Q: A leucine on one strand of the target lies within reach of both CDR2 and CDR3 of the starting nanobody. The target is a bacterial DUF4325 domain-containing protein, possibly just one domain of it.

Target: MIIQLNKFGTTLTSRQDGKEACNAYSSTLGSVADNEEIKIDFDGVVTFTPSWADEFITPILKIYGNRVKLMSTNNPSVNATLKLLAKIG

Starting nanobody: QVQLVESGGGSVQAGGSLRLSCVASGDISDFLLLGWFRQAPGKEREGVAALNLVGKTTYYADSVKGRFTVSLDNAKNTVYLQMNSLKPEDTALYYCAATDQISSEELNPKKYNYWGQGTQVTVSA

Co-folded model of the target and the binder:
């Protein structure tokens, strides 16, 4: 399964929007096979903030663990946000 | 400027164990991926084990699964590789590596920006 975050927009900043995005994907995530990977695609994202990420990325990591693959990006906003999530997780 | 320094290499008989350490001069929690790589003479550098700090997930090459364990001690700013049930084919120069850019190719050496100088592991039959 690939989750293209750019389908939610290019500026992912609001905690409320992150929560709504996670809720919108909840039924799709529930259908993932036990050994199937969940890939998070950051392509096309311009701004990615800890508030949005904490509502979307954190719950998925908590439930699915090492089945979650954070796809490669050189976007500084994404990498800075992921560093903050790693420190508070 | 971050520096990575490996230690713990040496010679051991097949079936033995070694624990490699990699100490970072900067804050190791400022990275997103930490990995162990190895290079045997005449071969390309290959991924052995990696730790993704966002989810605290670990990744292993098929050849070492069940035998090697990667771990992190944030307080000591150190990443470890516990190597058990060593085989002669594990003989190589072992490198610690890190990156601050996320990647789903955790065992791909081209995705890592910071490298140690290596520590030799030799496993005799």
């Amino acid at each position: 399964m690939i989750i293209q975050l750019n389908k939610f927009g290019t500026t992912l900043t609001s905690r409320q929007d992150g929560k709504e995005a996670c809720n919108a994907y909840s039924s799709t995530l529930g259908s993932v096979a036990d050994n199937e990977e969940i890939k998070i695609d950051f392509d096309g994202v311009v701004t990615f903030t800890p508030s949005w990420a904490d509502e979307f990325i954190t719950p998925i990591l908590k439930i699915y663990g090492n089945r979650v693959k954070l796809m490669s990006t050189n976007n500084p906003s994404v990498n800075a946000t992921l560093k903050l999530l790693a420190k508070i997780g | 400027q971050v520096q990575l320094v490996e230690s713990g290499g040496g010679s051991v008989q097949a079936g033995g164990s070694l624990r490699l350490s990699c100490v970072a001069s900067g804050d190791i929690s400022d990275f997103l991926l930490l990995g162990w790589f190895r290079q045997a003479p005449g071969k390309e550098r290959e991924g052995v084990a990696a730790l993704n700090l966002v989810g605290k997930t670990t990744y292993y090459a098929d050849s070492v699964k069940g035998r090697f364990t990667v771990s992190l001690d944030n307080a000591k700013n150190t990443v470890y590789l516990q190597m058990n049930s060593l085989k002669p084919e594990d003989t190589a120069l072992y490198y610690c590596a890190a990156t601050d850019q996320i990647s789903s190719e955790e065992l791909n050496p081209k995705k890592y920006n910071y490298w140690g100088q290596g520590t030799q592991v030799t496993v005799s039959a």

How should the comparisons be read?

A: All structures and binding effects are computational predictions, not measurements. That leucine is Leu70, with numbering sequential along each chain rather than by an antibody scheme. Each mutation is in the nanobody, and each mutant is compared with the reference, the best design so far.

Q: What does Gln101→His do in CDR3?

A: It is predicted to be harmless, with no real gain. Histidine rests against the target's Asn74 as glutamine does, so one polar side chain seems to stand in for the other. The starting design remains the reference.

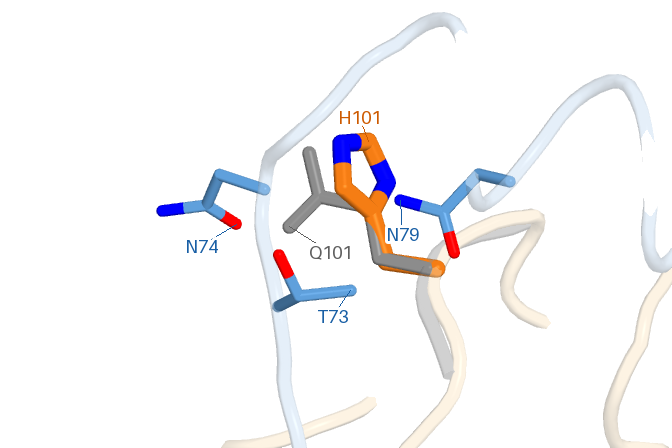
Gln101→His near the target's Thr73, Asn74 and Asn79, with the old side chain gray, the new one orange and target residues blue. Dashes in these pictures mark polar contacts in a single prediction; the description keeps to bonds found in a majority of the models.

Q: And Ser104→Phe, further along that loop?

A: Predicted affinity decreases sharply. Both residues make a backbone hydrogen bond with the target's Leu70, and the ring adds contact with Lys69 and Met71. Its bulk may be hard to accommodate so close to the strand. Serine stays.

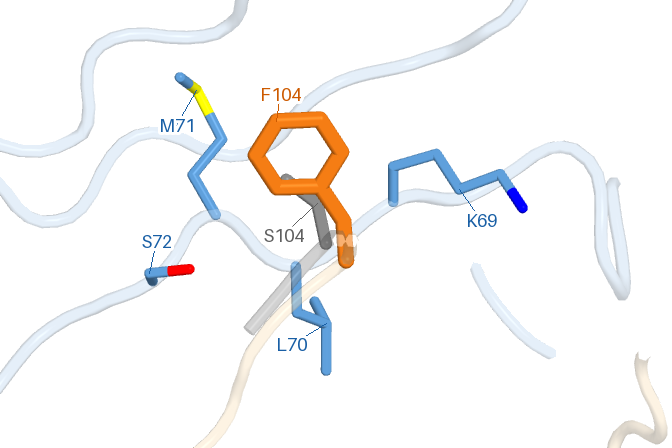
Ser104→Phe with target residues Lys69 to Ser72.

Q: How does Ile102→Asn/Ser103→Ala, also in CDR3, fare?

A: This mutant is predicted to bind far more weakly and is set aside. Asn102 still meets the target's Leu70 and Leu82 and finds new hydrogen bonds, but it puts a polar amide against hydrophobic side chains. Ala103 cannot make serine's hydrogen bond to the target's Ser72, and the loop's backbone bonds with Thr73 and from position 104 to Leu70 disappear. Either mutation could be responsible.

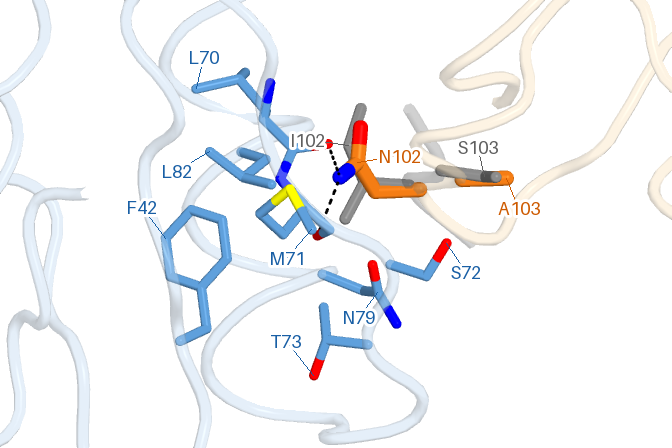
Ile102→Asn/Ser103→Ala with the target's Leu70, Met71, Ser72, Thr73 and Leu82.

Q: What about Ser104→Pro?

A: It is predicted to bind more tightly and becomes the reference. Serine's backbone hydrogen bond with the target's Leu70 goes, but proline lies along the whole stretch from Lys69 to Ser72. CDR2 also gains contacts with the target's Gly65 and Asn66. A compact ring that stiffens the loop plausibly suits this spot.

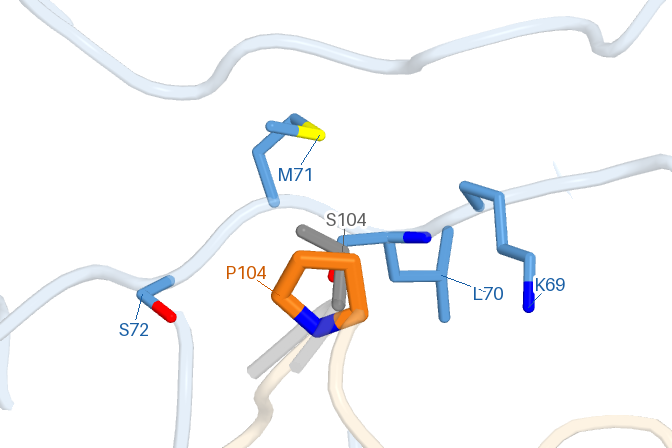
Ser104→Pro beside the target's Lys69, Leu70, Met71 and Ser72.

Q: What happens with Ile102→Pro?

A: Predicted affinity is essentially unchanged, so isoleucine stays. Proline keeps contact with the target's Leu82, gives up Leu70, and trades a backbone hydrogen bond to Asn79 for one to Ser72. Remaining nonpolar beside Leu82 may be enough.

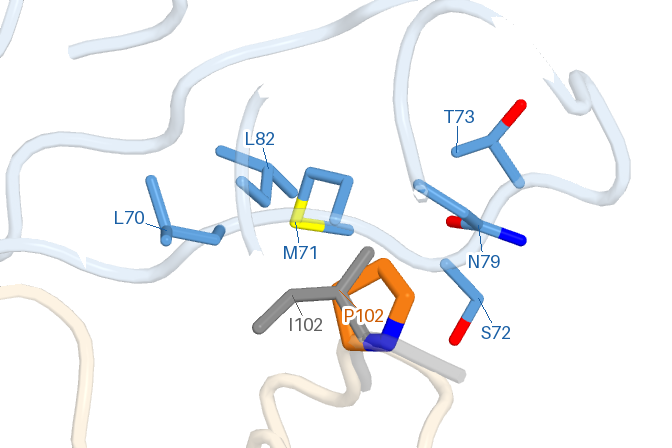
Ile102→Pro with the target's Leu70, Ser72, Asn79 and Leu82.

Q: Moving to CDR1, what does Asp30→Glu do?

A: The mutation is predicted to be neutral and is not adopted. The longer acid forms the same salt bridge with the target's Lys87, whose flexible side chain can presumably accommodate either length.

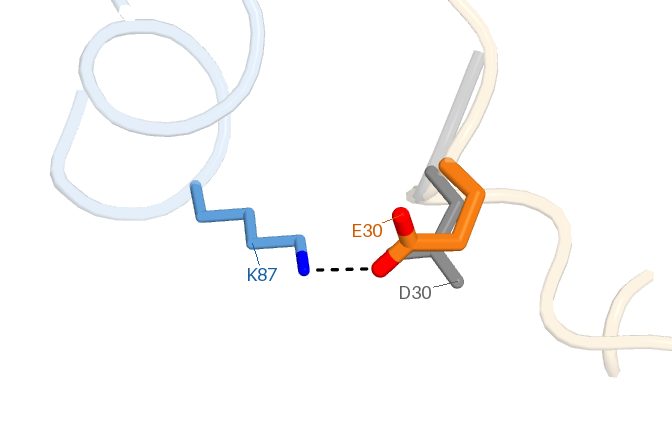
Asp30→Glu and the target's Lys87.

Q: And Lys56→Gln in CDR2?

A: The mutant is predicted to bind about as well as the reference, which stands. Lysine donates a hydrogen bond to the backbone of the target's Ala86, whereas glutamine has no lasting partner. That bond appears to contribute little.

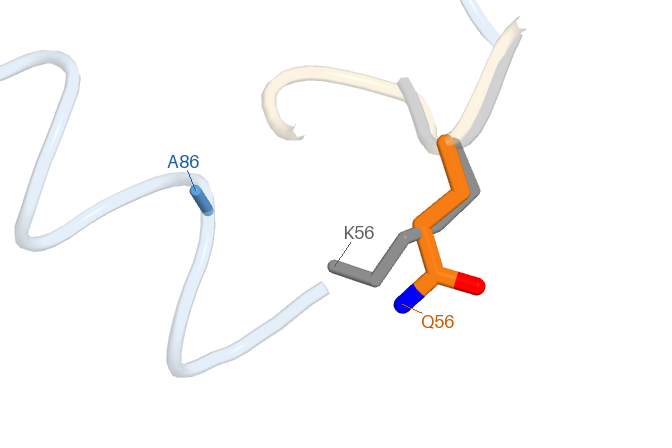
Lys56→Gln near the target's Ala86.

Q: What comes of Asp30→Gln/Pro104→Leu?

A: Predicted affinity decreases steeply, and the pair is dropped. It removes the charge facing the target's Lys87 and replaces the proline along Lys69 to Ser72 with a larger, more flexible residue. No reliable binding arrangement emerges, so new contacts cannot be described, and the two effects cannot be separated.

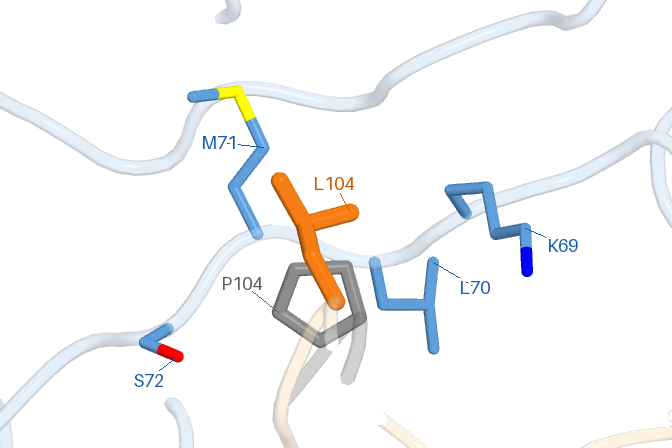
Pro104→Leu with target residues Lys69 to Ser72.

Q: How about Val54→Lys in CDR2?

A: It is predicted to be very harmful, so valine stays. Valine sits against the target's Leu70 and Leu82, while the lysine mutant cannot be placed with any certainty. A likely reason is the cost of pushing a long, charged side chain into a hydrophobic patch.

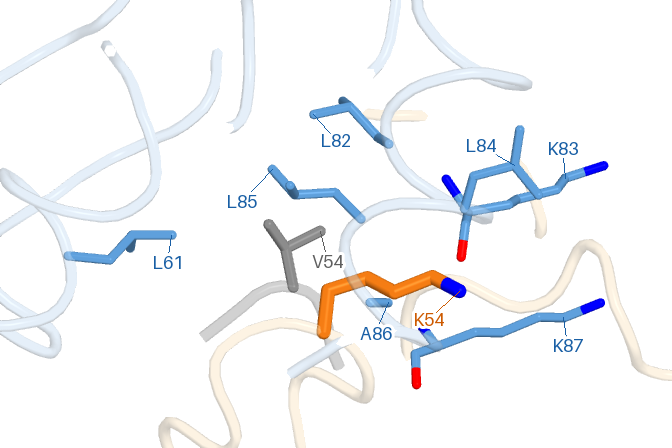
Val54→Lys laid onto the earlier design's pose, near the target's Leu61, Leu82, Leu85 and Ala86.

Q: What does Asp30→Gly do?

A: Predicted affinity increases, and this mutant is the new reference. Glycine gives up the salt bridge to the target's Lys87 and only grazes Lys83. The nanobody's Asp100 also loses its salt bridge to Lys83, while Ile102 gains a backbone hydrogen bond to the target's Ser72. These contacts do not readily explain the gain, though glycine's flexibility may let CDR1 settle more comfortably.

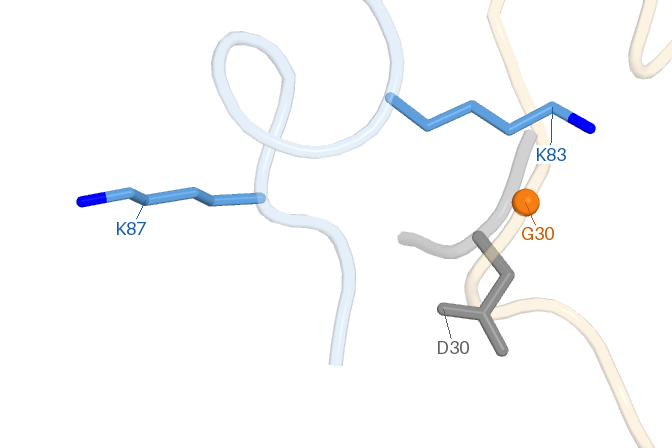
Asp30→Gly with the target's Lys83 and Lys87.

Q: And Val54→Phe?

A: This one is predicted to bind much more weakly and is not kept. Valine now touches the target's Leu70, Leu82 and Leu85, and phenylalanine extends that reach to Ile57 and Leu61. The chemistry matches, but the ring may be too large to enter without disturbing the fit. The nanobody's Ile102 switches its backbone hydrogen bond from Ser72 back to Asn79.

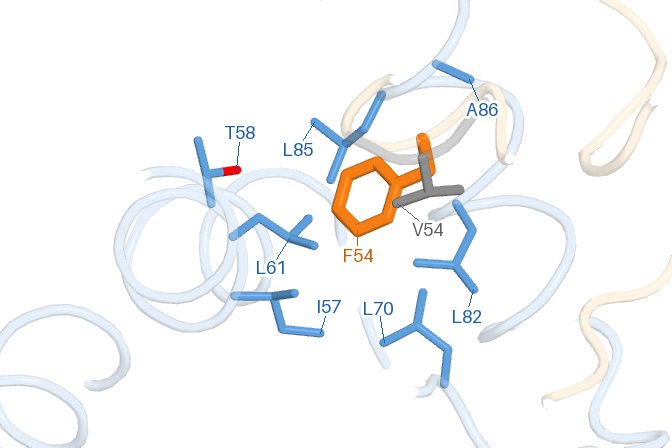
Val54→Phe among the target's Ile57, Leu61, Leu70, Leu82 and Leu85.

Q: What about Val54→Ala/Gly55→Leu, neighbours in CDR2?

A: Together they are predicted to be helpful, and both enter the reference. Alanine keeps only the target's Leu82 from valine's contacts. Where glycine just brushes Leu61, leucine nestles against Leu61, Val68 and Leu70. In CDR3, Pro104 regains contact with the target's Leu70 and Glu106 meets Lys69. The patch may be better covered with the bulk moved to position 55, but neither mutation is seen alone.

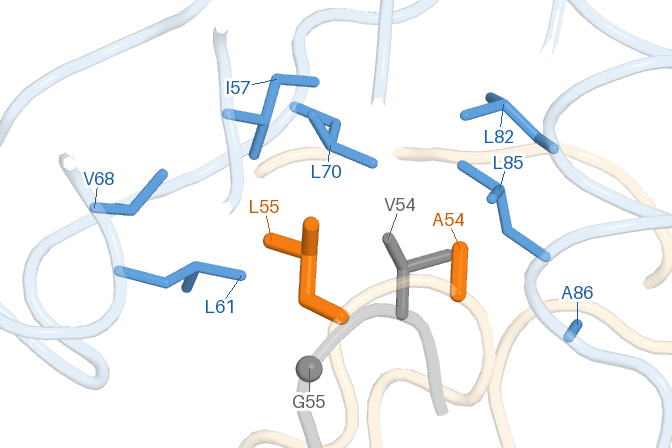
Val54→Ala/Gly55→Leu with the target's Leu61, Val68, Leu70, Leu82 and Leu85.

Q: How does Pro104→Ile compare?

A: The mutant is predicted to bind more weakly, so proline stays. Isoleucine keeps the backbone hydrogen bond that proline now makes to the target's Lys69, and the contacts with Lys69 and Met71, but leaves Leu70 and reaches Lys39. The nanobody's Ile102 also loses its bond to Ser72. As with phenylalanine here, a larger side chain seems to fit less well.

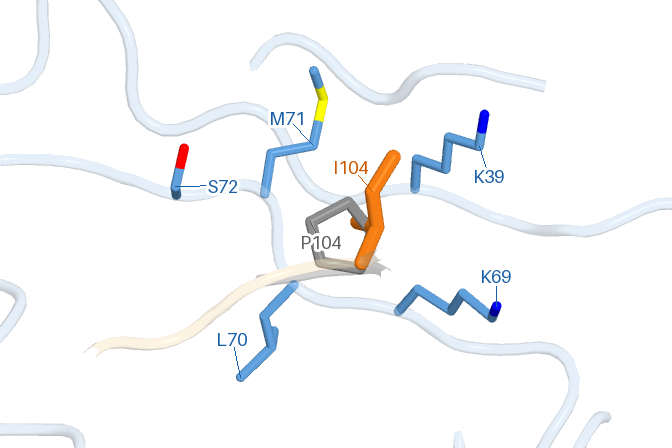
Pro104→Ile with the target's Lys39, Lys69, Leu70 and Met71.

Q: What is the effect of Leu53→Arg/Ala54→Phe in CDR2?

A: The pair is predicted to be strongly harmful and is discarded. Leu53 lies against the target's Ala86 and Ile88, whereas arginine only skims Ala86 and Lys87, where like charges may repel. Phe54 again reaches in toward Ile57 and Leu61. The nanobody shifts, and its Thr58 and Tyr59 lose hydrogen bonds to the target's Asn66 and Val68. The earlier phenylalanine result makes that mutation a suspect, without clearing arginine.

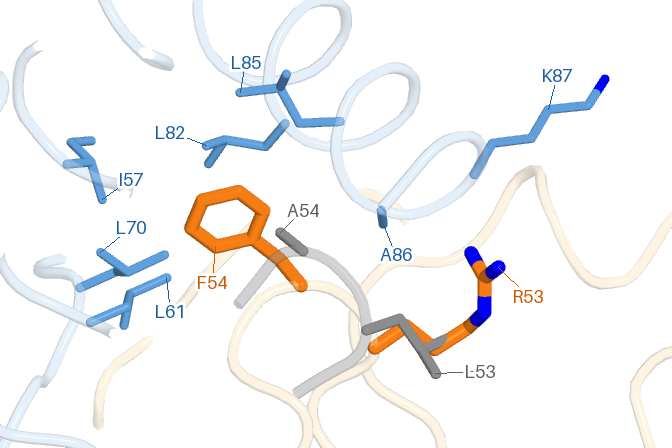
Leu53→Arg/Ala54→Phe with the target's Ile57, Leu61, Leu82, Ala86 and Lys87.

Q: And Leu53→Trp/Ser103→Ile?

A: Predicted affinity decreases greatly, leaving the reference as it is. Leu53 fits against the target's Ala86 and Ile88, and Ser103 now lies just at the edge of Leu70 and Ser72. Both replacements are bulkier, so crowding is possible, but the mutant's placement is too uncertain to show it.

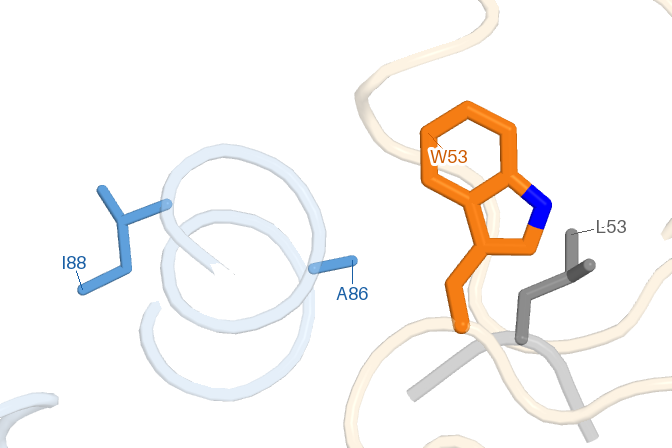
Leu53→Trp near the target's Ala86 and Ile88.

Q: What does Gly30→Asn/Leu32→Asn do in CDR1?

A: It is predicted to bind far more weakly and goes no further. Leu32 rests on the target's helix at Leu82 and Lys83, a contact that a short polar amide would probably replace poorly. Asn30 also restricts the backbone more than glycine does. With no dependable model of the complex, the cause stays open.

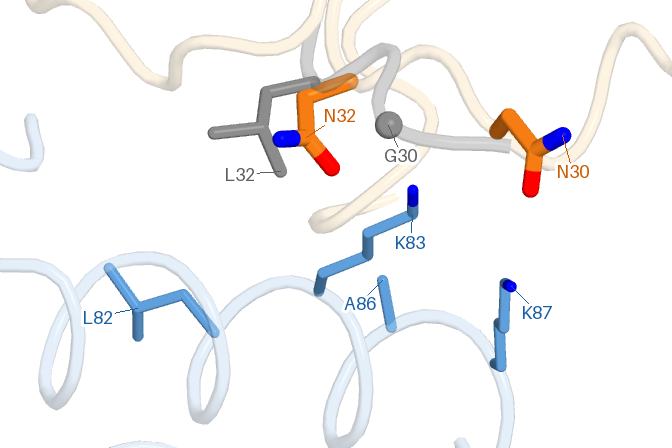
Gly30→Asn/Leu32→Asn with the target's Leu82, Lys83, Ala86 and Lys87.

Q: How about Gly30→Asp/Leu53→Ile?

A: These mutations are predicted to be harmful and are not carried forward. Asp30 restores the salt bridge to the target's Lys87, and the nanobody's Asp27 joins in. Ile53, which branches closer to the backbone than leucine, keeps the target's Ala86 but loses Ile88, and Leu55 loses Val68. Both the return to aspartate and the reduced hydrophobic contact could contribute.

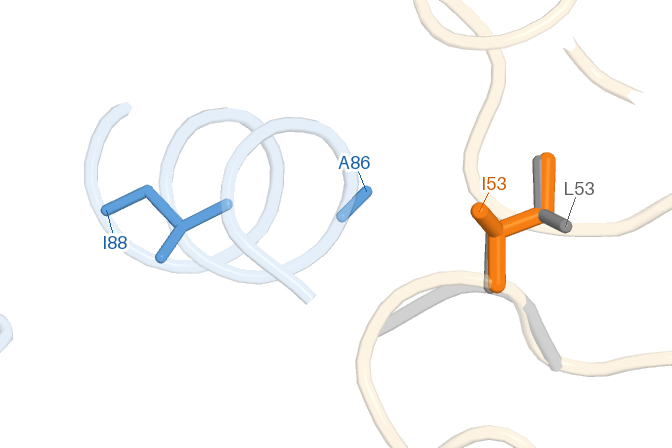
Leu53→Ile with the target's Ala86 and Ile88.

Q: And Gly30→Asp/Asn52→Ser?

A: Predicted affinity decreases by a wide margin, and the reference holds. Asp30 again pairs with the target's Lys87. In CDR2, Asn52 has a faint contact with the target's Leu70 that serine does not maintain, and the nanobody's framework Asn74 parts from Ile88. These small changes hardly explain so large a drop. Asn52 might help shape its loop, but its role is not isolated.

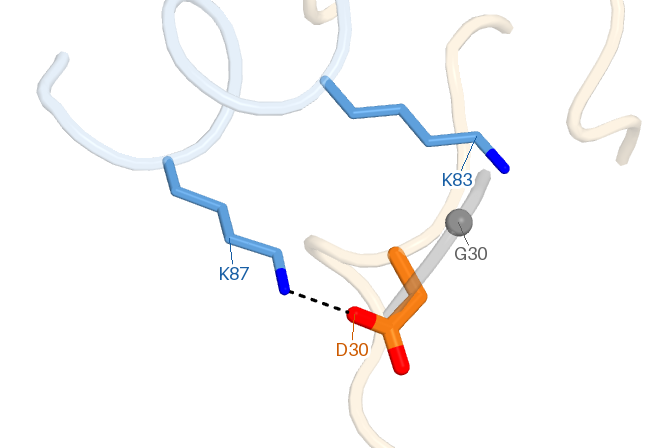
Gly30→Asp beside the target's Lys83 and Lys87.

Q: What about Leu32→Phe/Leu53→Asp?

A: The mutant is predicted to bind much more weakly and is not adopted. It swaps the leucine on the target's Leu82 and Lys83 for a larger ring, and the one on Ala86 and Ile88 for an acid. Either crowding or a charge on a nonpolar surface could hurt, but no trustworthy arrangement is found to tell them apart.

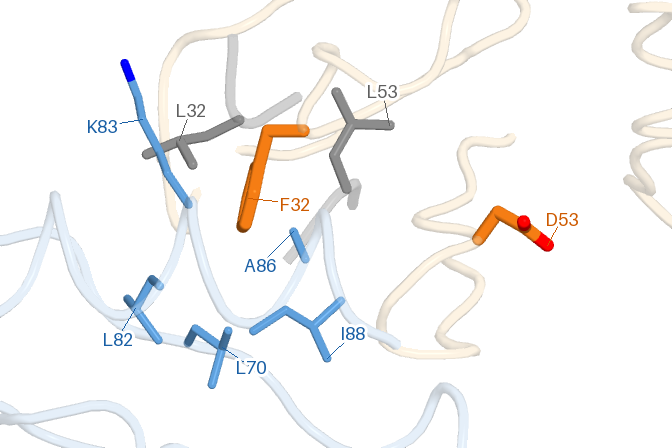
Leu32→Phe/Leu53→Asp with the target's Leu82, Lys83, Ala86 and Ile88.

Q: Which design is best overall?

A: The one carrying Asp30→Gly/Val54→Ala/Gly55→Leu/Ser104→Pro. It is predicted to bind far more tightly than the start, with a confidently modelled interface.

Final nanobody: QVQLVESGGGSVQAGGSLRLSCVASGDISGFLLLGWFRQAPGKEREGVAALNLALKTTYYADSVKGRFTVSLDNAKNTVYLQMNSLKPEDTALYYCAATDQISPEELNPKKYNYWGQGTQVTVSA

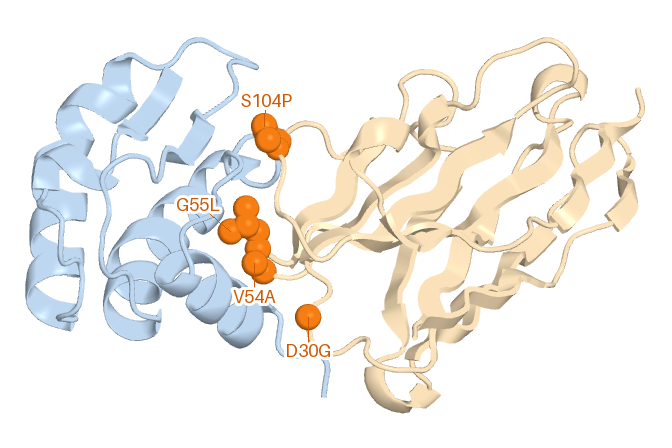
The final complex, with the target pale blue, the nanobody pale orange and the side chains that differ from the start as orange spheres.

Q: What does this target want from a binder?

A: The predictions favor nonpolar side chains of modest size on its hydrophobic surface. The nanobody's Leu55 covers the target's Leu61, Val68 and Leu70, paired with a small Ala54 against Leu82. Ile102 spans Leu70 and Leu82, with proline an acceptable substitute. Leu32 meets Leu82 and Lys83, and Leu53 meets Ala86 and Ile88. Every mutant replacing either of those two leucines has lower predicted affinity, though each also carries another mutation.

Along the target's strand, the predictions favor a compact proline at nanobody position 104. Polar contacts line this side: the nanobody's Thr58 and Tyr59 hydrogen-bond to Asn66 and the Val68 backbone, and Glu106 forms a salt bridge with Lys69. At position 30, glycine is preferred to an acid, despite the lost salt bridge to the target's Lys87, while positions 56 and 101 tolerate the polar swaps tried.

The predictions argue against lysine or phenylalanine at position 54 and against bulky side chains at 104. Added contacts are a poor guide by themselves, since phenylalanine touches more of the target at both positions and is predicted to bind far more weakly at each.